Side-chain substitutions in a minibinder against DinB

The starting design was a helical minibinder of 75 residues, modelled with its first helix, its third helix and the following loop against damage-inducible protein DinB from Bacillales. All structures and changes in binding described here were computed rather than measured.

Target sequence: MKKVEEYIQEWLRHRLVLQDLVALIPDEHIGFKPWENAMPMGTLITHIVTSTDMFVKTVKNGMFTPPAKINPCETMEEIGNVVRQLTEETRENLNSINDEQLEKEIEFNGFIGTGRLWLASAKDHEIHHKGQLFTYARMVGVENLPFMMKQPPKKQ

Starting design: QTIAQQILAQAESLALVLADYYGVDASEVIRLLEANPDDEDLARKVWKKLFKIFYVFLFSYDLYGREYARRVLRQ

Structure prediction before any mutation:
């Protein structure tokens, strides 16, 4: 059993909620900023998914690999498509990572960390910004937000 | 392909990310690198600048990194 398989399950508990959250945001809010220099709503969402893509490919390749190129998005439907596409690509890339790659040391901006450390950073970063996105959604009046992560099955 | 040309290709990719995602204009330093395609020291210097800027945006809470980027690119 590859150690990355547990990571994928834990990561998906958050990413699937991100997909649900993005689907609730109307198009008129794609440019919303809660303060002057904040990331706009659409930019925050693409920042989340492209940053995870970058971290995961960096671990897969054993060296910095830049994030996926994303065409500019004008609608939340386009944002949602990007999120779904990168979720599948990230899942595929994660599935290709073996235990040796998790223990390999990779330099990132002068810092040395194992692949395991950088994957943990990717998930922490995504969770952090997803929390930011929940706040954005509340500020623009979105109701019926999902729980922060997928719940395990209830006992019957 | 020389090491300088390999670094140039990586720098061009990162510059597109900075422009498209974060609104940073690195075109002047890319043109300088393209005009000096075999200058490995220049290529490494430009790469370091672009990566420092990218790192700030990756871990920044907002877009204050644009002012930092302008300062780094003018050095």
């Amino acid at each position: 059993m590859k150690k990355v398989e547990e990571y994928i399950q834990e990561w998906l508990r958050h990413r699937l909620v991100l997909q649900d959250l993005v689907a609730l945001i109307p198009d008129e809010h794609i440019g919303f900023k809660p303060w002057e220099n904040a990331m706009p709503m659409g930019t925050l969402i693409t920042h989340i998914v492209t940053s995870t893509d970058m971290f995961v490919k960096t671990v897969k390749n054993g060296m910095f690999t830049p994030p996926a190129k994303i065409n500019p998005c004008e609608t939340m439907e386009e944002i949602g498509n990007v999120v779904r596409q990168l979720t599948e690509e990230t899942r595929e890339n994660l599935n290709s990572i073996n235990d040796e790659q998790l223990e390999k040391e990779i330099e990132f901006n002068g810092f040395i960390g194992t692949g395991r450390l950088w994957l943990a950073s990717a998930k922490d970063h995504e969770i952090h910004h997803k929390g930011q996105l929940f706040t954005y959604a509340r500020m623009v009046g979105v109701e019926n937000l999902p729980f922060m992560m997928k719940q395990p099955p209830k006992k019957q | 392909q020389t090491i300088a040309q390999q670094i140039l290709a990586q720098a061009e990719s990162l510059a597109l990310v900075l422009a498209d995602y974060y609104g940073v204009d690195a075109s002047e330093v890319i043109r300088l690198l393209e005009a000096n395609p075999d200058d490995e020291d220049l290529a490494r210097k430009v790469w370091k600048k672009l990566f420092k800027i990218f790192y700030v945006f990756l871990f920044s809470y907002d877009l204050y990194g644009r002012e930092y980027a302008r300062r780094v690119l003018r050095q």

On binder helix 1, Y21 lay against target T50, P67 and I70, while Y22 hydrogen-bonded to target H47. Helix 3 presented F51, F54, Y55, L58 and F59 to a largely nonpolar target surface that included M54, F55, F64, F108 and F111. In the binder's loop, Y61 met target H128, and D62 and L63 lay along the target loop from W35 to M39.

Every substitution was in the binder. Each mutant was made from and compared with the reference, the best design so far, initially the starting design.

1. Y55L/L63Q was predicted to bind more weakly. Binder Y55 had rested against target F108, N109 and F111, and binder L63 against target M39. The mutant could not be placed reliably, so its new contacts were unknown. Losing either the broad ring or the nonpolar loop side chain could have been responsible.

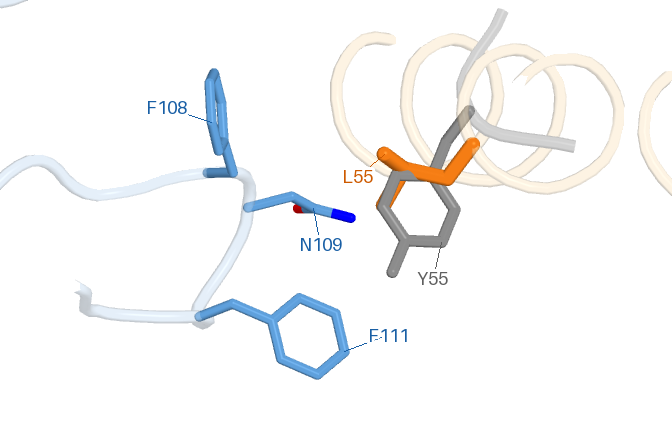
Y55L is shown with target F108, N109 and F111, the old side chain in gray, the new in orange and the target residues in blue. These views use one predicted model apiece and draw its polar contacts as dashes; the description keeps to bonds found in a majority of the models.

2. F54I sent computed binding sharply down. The phenylalanine had fitted among target M54, F64 and P67. No dependable complex emerged, but since isoleucine is also hydrophobic, the result suggested that the site needed the reach or flat shape of a ring.

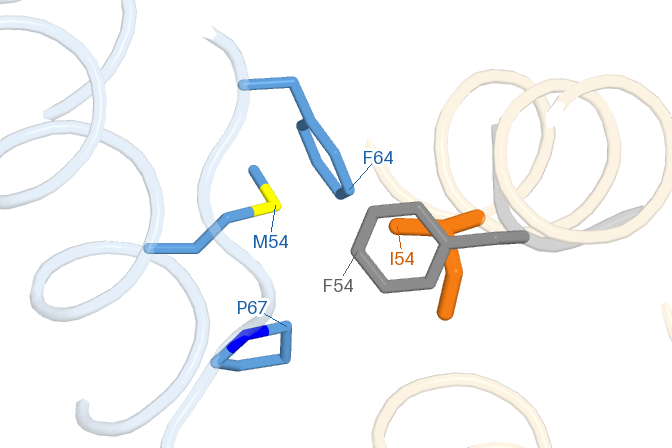
F54I is shown with target M54, F64 and P67.

3. Y21D/F59V was expected to hurt binding. Besides its packing, binder Y21 had hydrogen-bonded to the backbone of target A68 and I70, while binder F59 had touched target F55. Both replacements were shorter and one was charged, but with the mutant's position uncertain, neither could be singled out.

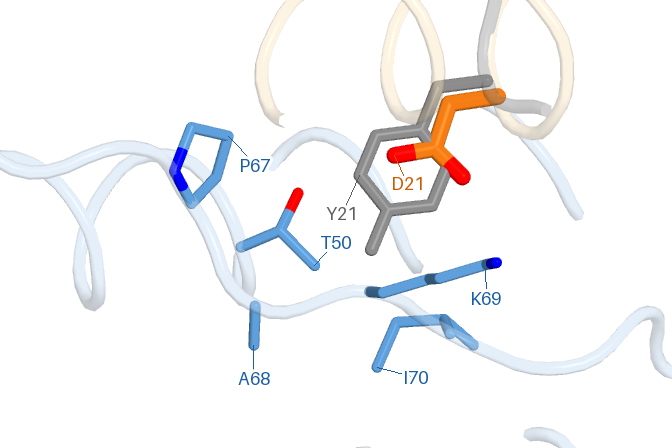
Y21D is shown with target T50, P67, A68, K69 and I70.

4. Y55L/L63Y gave a predicted loss, with no trustworthy model of the complex. An aromatic replacement for the leucine beside target M39 thus fared much as glutamine had. The shared Y55L was a plausible cause, although it was never tested alone.

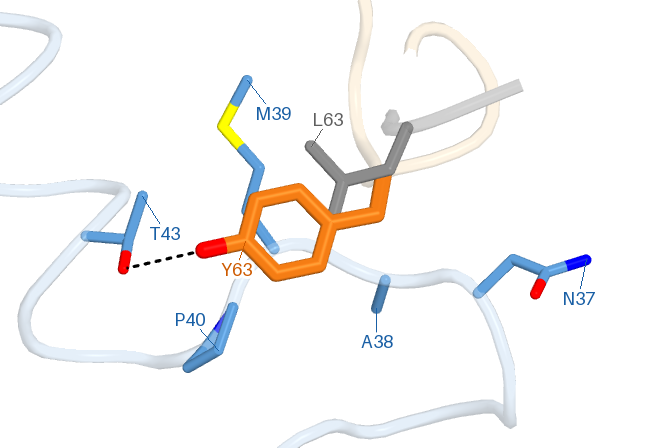
L63Y is shown with target N37, A38, M39, P40 and T43.

5. D62L was predicted to be severely damaging. The aspartate had hydrogen-bonded to target W35 and nestled against target N37 and A38. Leucine has a similar size but cannot make that side-chain bond, so lost polarity may have mattered. Its own contacts could not be established.

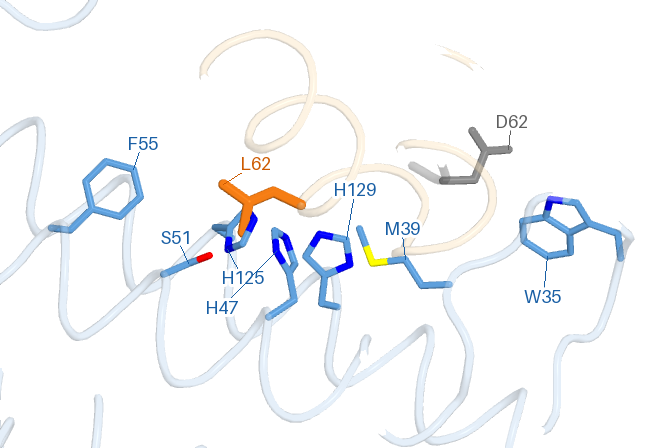
D62L, superimposed on the reference pose, is shown with target W35, M39, H47, S51, F55, H125 and H129.

6. F51H was predicted to be tolerated, leaving binding about unchanged. Histidine kept the contacts with target F64, F108 and N109, suggesting that this site did not require phenylalanine. Among other shifts, binder D20 gained a salt bridge to target K69, while binder L63 let go of target N37 and M39. The substitution was not carried forward.

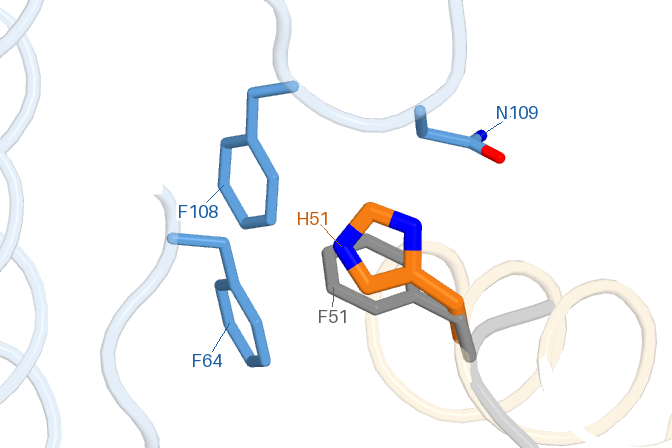
F51H is shown with target F64, F108 and N109.

7. D20W/Y55E produced a large predicted loss. Binder D20 had made no lasting contact, whereas Y55 had lain on target F108 and F111. A carboxylate would suit those rings poorly, making Y55E the likelier cause, but the complex was too uncertain to exclude an effect of the tryptophan.

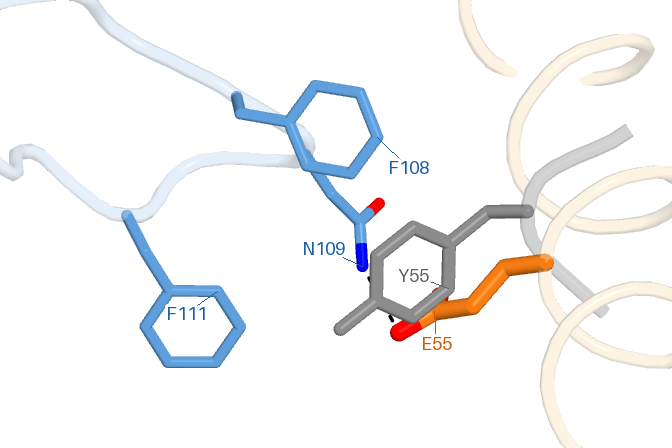
Y55E is shown with target F108, N109 and F111.

8. With Y21M/F54I, computed binding fell steeply, and no reliable arrangement was found. Methionine lacked the hydroxyl that tyrosine had offered the target backbone. However, removing the ring beside target M54 and F64 had been very costly by itself in mutant 2, so the pair revealed little about binder position 21.

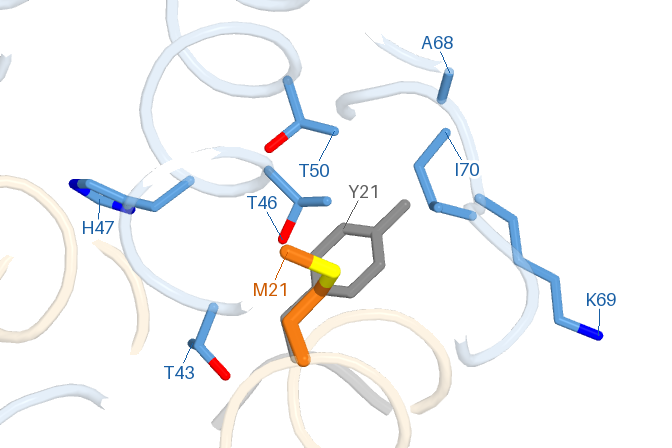
Y21M is shown with target T43, T46, H47, T50, A68, K69 and I70.

9. Q10S/D62E was predicted to weaken binding. Binder Q10 had only grazed target P66. Glutamate preserved the charge of binder D62, but its extra methylene may have spoiled the fit to target W35. Without a firm model or either single mutant, this remained an inference.

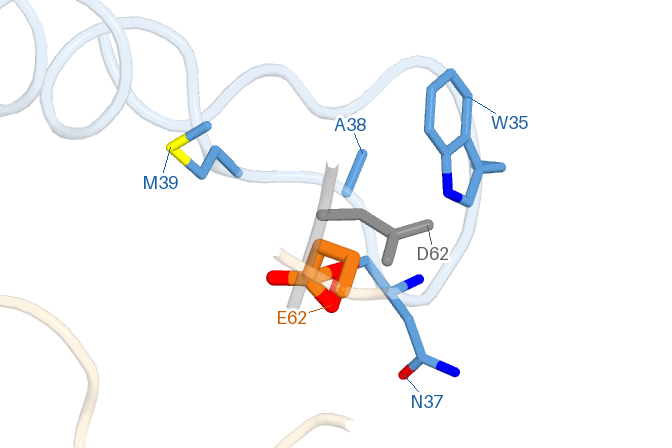
D62E is shown with target W35, N37, A38 and M39.

10. S60L/Y61M was expected to hurt binding badly. Binder S60 had lightly brushed target M39 and H129, and binder Y61 had leaned on target H128. The new geometry was unresolved, leaving crowding by leucine and a poor fit of methionine as possible explanations.

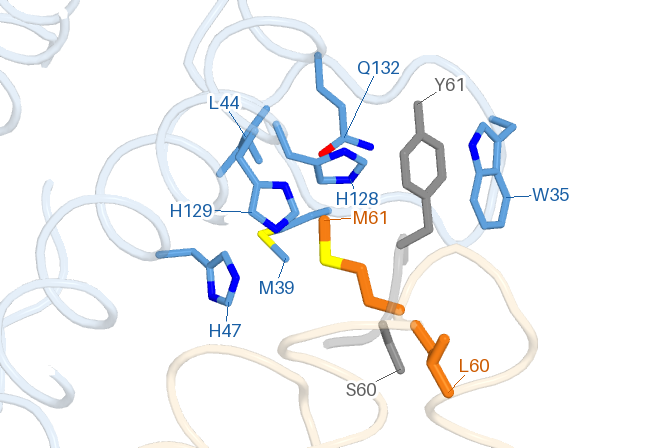
S60L and Y61M are shown with target W35, M39, L44, H47, H128, H129 and Q132.

11. Y55E/F59V was predicted to bind far more weakly, and its placement was uncertain. The substitutions removed rings that had met target F108, F111 and F55. As in mutant 7, the result was consistent with a penalty for offering charge to an aromatic surface, though valine may have contributed.

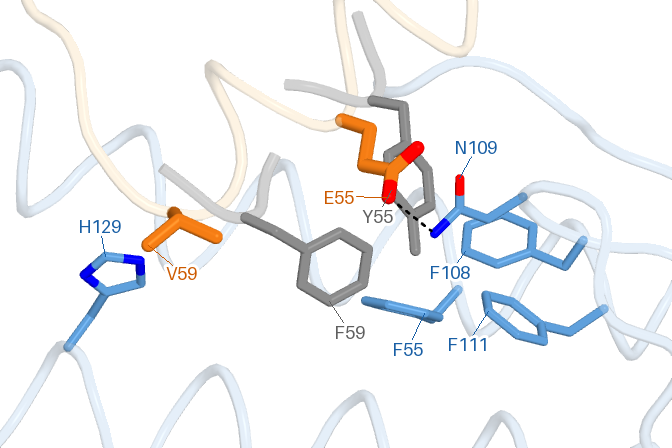
Y55E and F59V are shown with target F55, F108, N109, F111 and H129.

12. Y22I/D62L brought a heavy predicted loss, again without a dependable complex. The original side chains had hydrogen-bonded to target H47 and W35, respectively, which neither replacement could do. Because D62L alone had a similarly large effect, the cost of Y22I could not be judged.

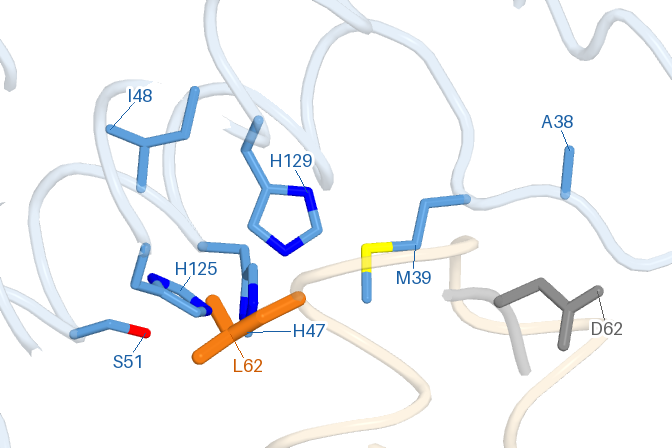
D62L, superimposed on the reference pose, is shown with target A38, M39, H47, I48, S51, H125 and H129.

13. With Y21Q, computed binding went up. Glutamine exchanged the tyrosine's packing and its bonds to the target backbone for a hydrogen bond to target T50. A flexible, neutral amide may have suited that hydroxyl better than a bulky ring did. Elsewhere, binder L58 gained packing against target H125, while the binder's loop lost hydrogen bonds to target W35 and N37. This mutant became the reference.

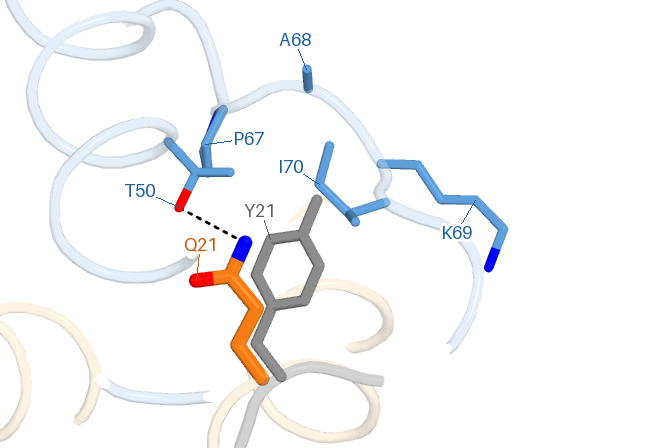
Y21Q is shown with target T50, P67, A68, K69 and I70.

14. L14K was predicted to be highly damaging. The leucine had made only marginal contact with target F64, and the mutant could not be positioned with confidence, so contacts did not explain the size of the effect. The added charge may have disturbed the binder's own helix packing.

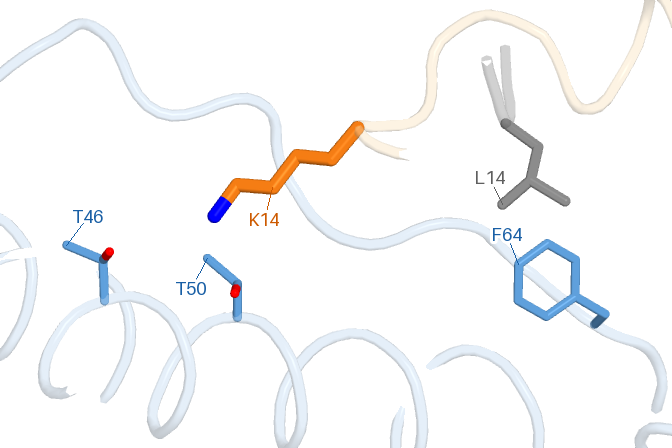
L14K, superimposed on the reference pose, is shown with target T46, T50 and F64.

15. F51V/F54Y was predicted to bind far more tightly. Binder V51 retained the contacts with target F64, F108 and N109. Whereas binder F54 had met target M54 and F64 in the reference, Y54 also reached target P67 and F108. Binder Q21 added a hydrogen bond to target T46, and binder L16 and L58 picked up target K69 and S51, respectively. The smaller valine may have made room for the tyrosine, but their contributions were not separated. Both were carried forward.

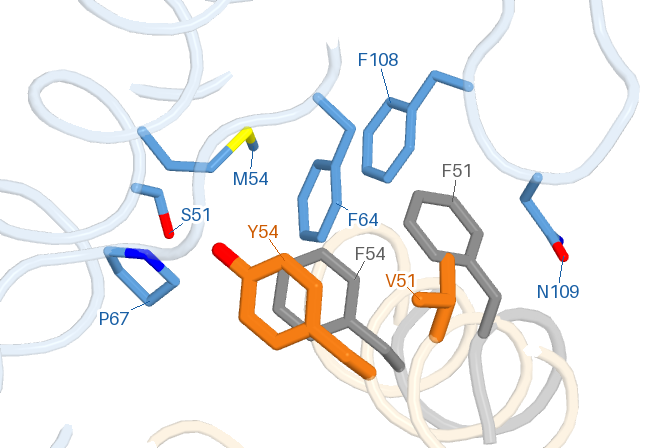
F51V and F54Y are shown with target S51, M54, F64, P67, F108 and N109.

16. V51I/Y61D yielded a predicted gain. Isoleucine touched the same target residues as valine. In the reference, binder Y61 had lain against target W35, H128 and Q132. Aspartate kept the H128 contact and a backbone hydrogen bond to Q132, and added a hydrogen bond to H128, plausibly a good partner for a carboxylate. Binder L58 gained a backbone bond to target H47, while binder D62 lost contacts with the target's W35 loop, including a hydrogen bond that came and went between models. Neither substitution could be credited alone, and both entered the reference.

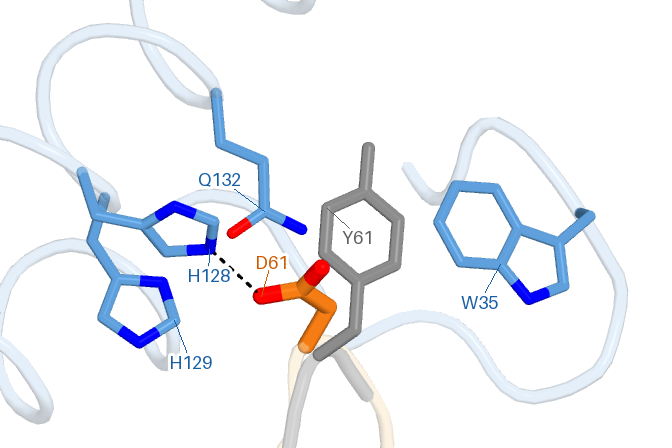
Y61D is shown with target W35, H128, H129 and Q132.

17. D20S/S60M lowered computed binding. Both original residues had touched the target only faintly. Binder S20 still skimmed target I70, and M60 found no steady partner. Although binder D62 and L63 gained some packing, the hydrogen bonds from binder L58 to target H47 and from binder D61 to target H128 disappeared. As in mutant 10, a larger residue at position 60 may have displaced the binder's loop. The reference was kept.

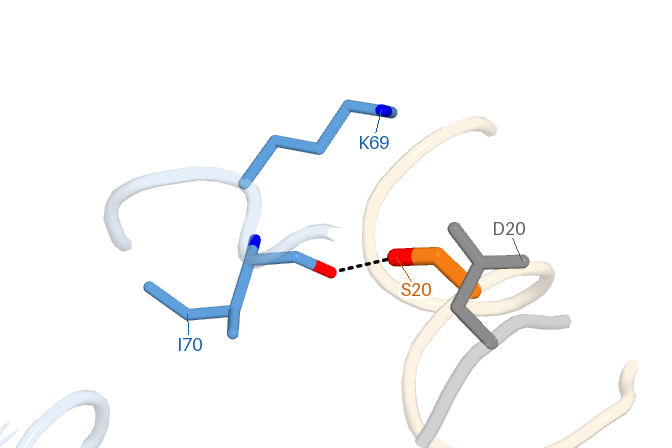
D20S is shown with target K69 and I70.

The best design overall was mutant 16, which differed from the start by Y21Q/F51I/F54Y/Y61D. It was predicted to bind far more tightly than the starting design, and its interface was modelled with confidence.

Final design: QTIAQQILAQAESLALVLADQYGVDASEVIRLLEANPDDEDLARKVWKKLIKIYYVFLFSDDLYGREYARRVLRQ

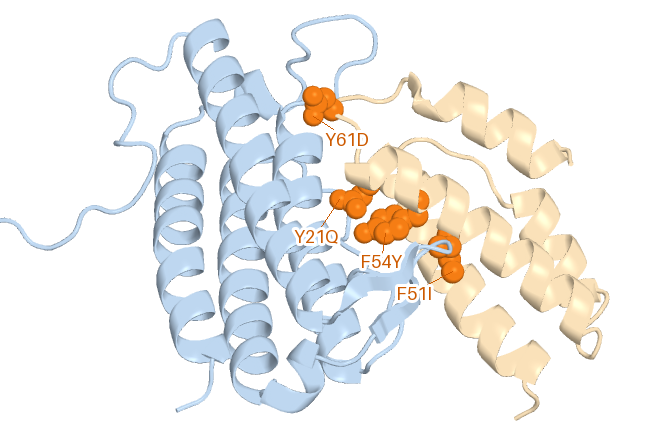
The final complex is shown with the target in pale blue, the binder in pale orange and the side chains that differ from the start as orange spheres.

Against this target, the predictions favored a hydrophobic centre on binder helix 3. Position 54 did best with an aromatic ring, finally a tyrosine among target M54, F64, P67 and F108, while position 51 accepted several shapes and was aliphatic in the best designs. Binder Y55 covered target F108 and F111, and binder L58 and F59 met target F55, though none was varied alone. Around this centre, the favored design offered polar partners: binder Q21 for target T46 and T50, binder Y22 for target H47, and binder D61 for target H128. It also kept its own nonpolar L14 and L63, small S60 and short, acidic D62. The predictions argued directly against F54I, D62L and L14K and, on the weaker evidence of paired substitutions, against removing the rings at binder positions 55 and 59 or adding bulk at position 60.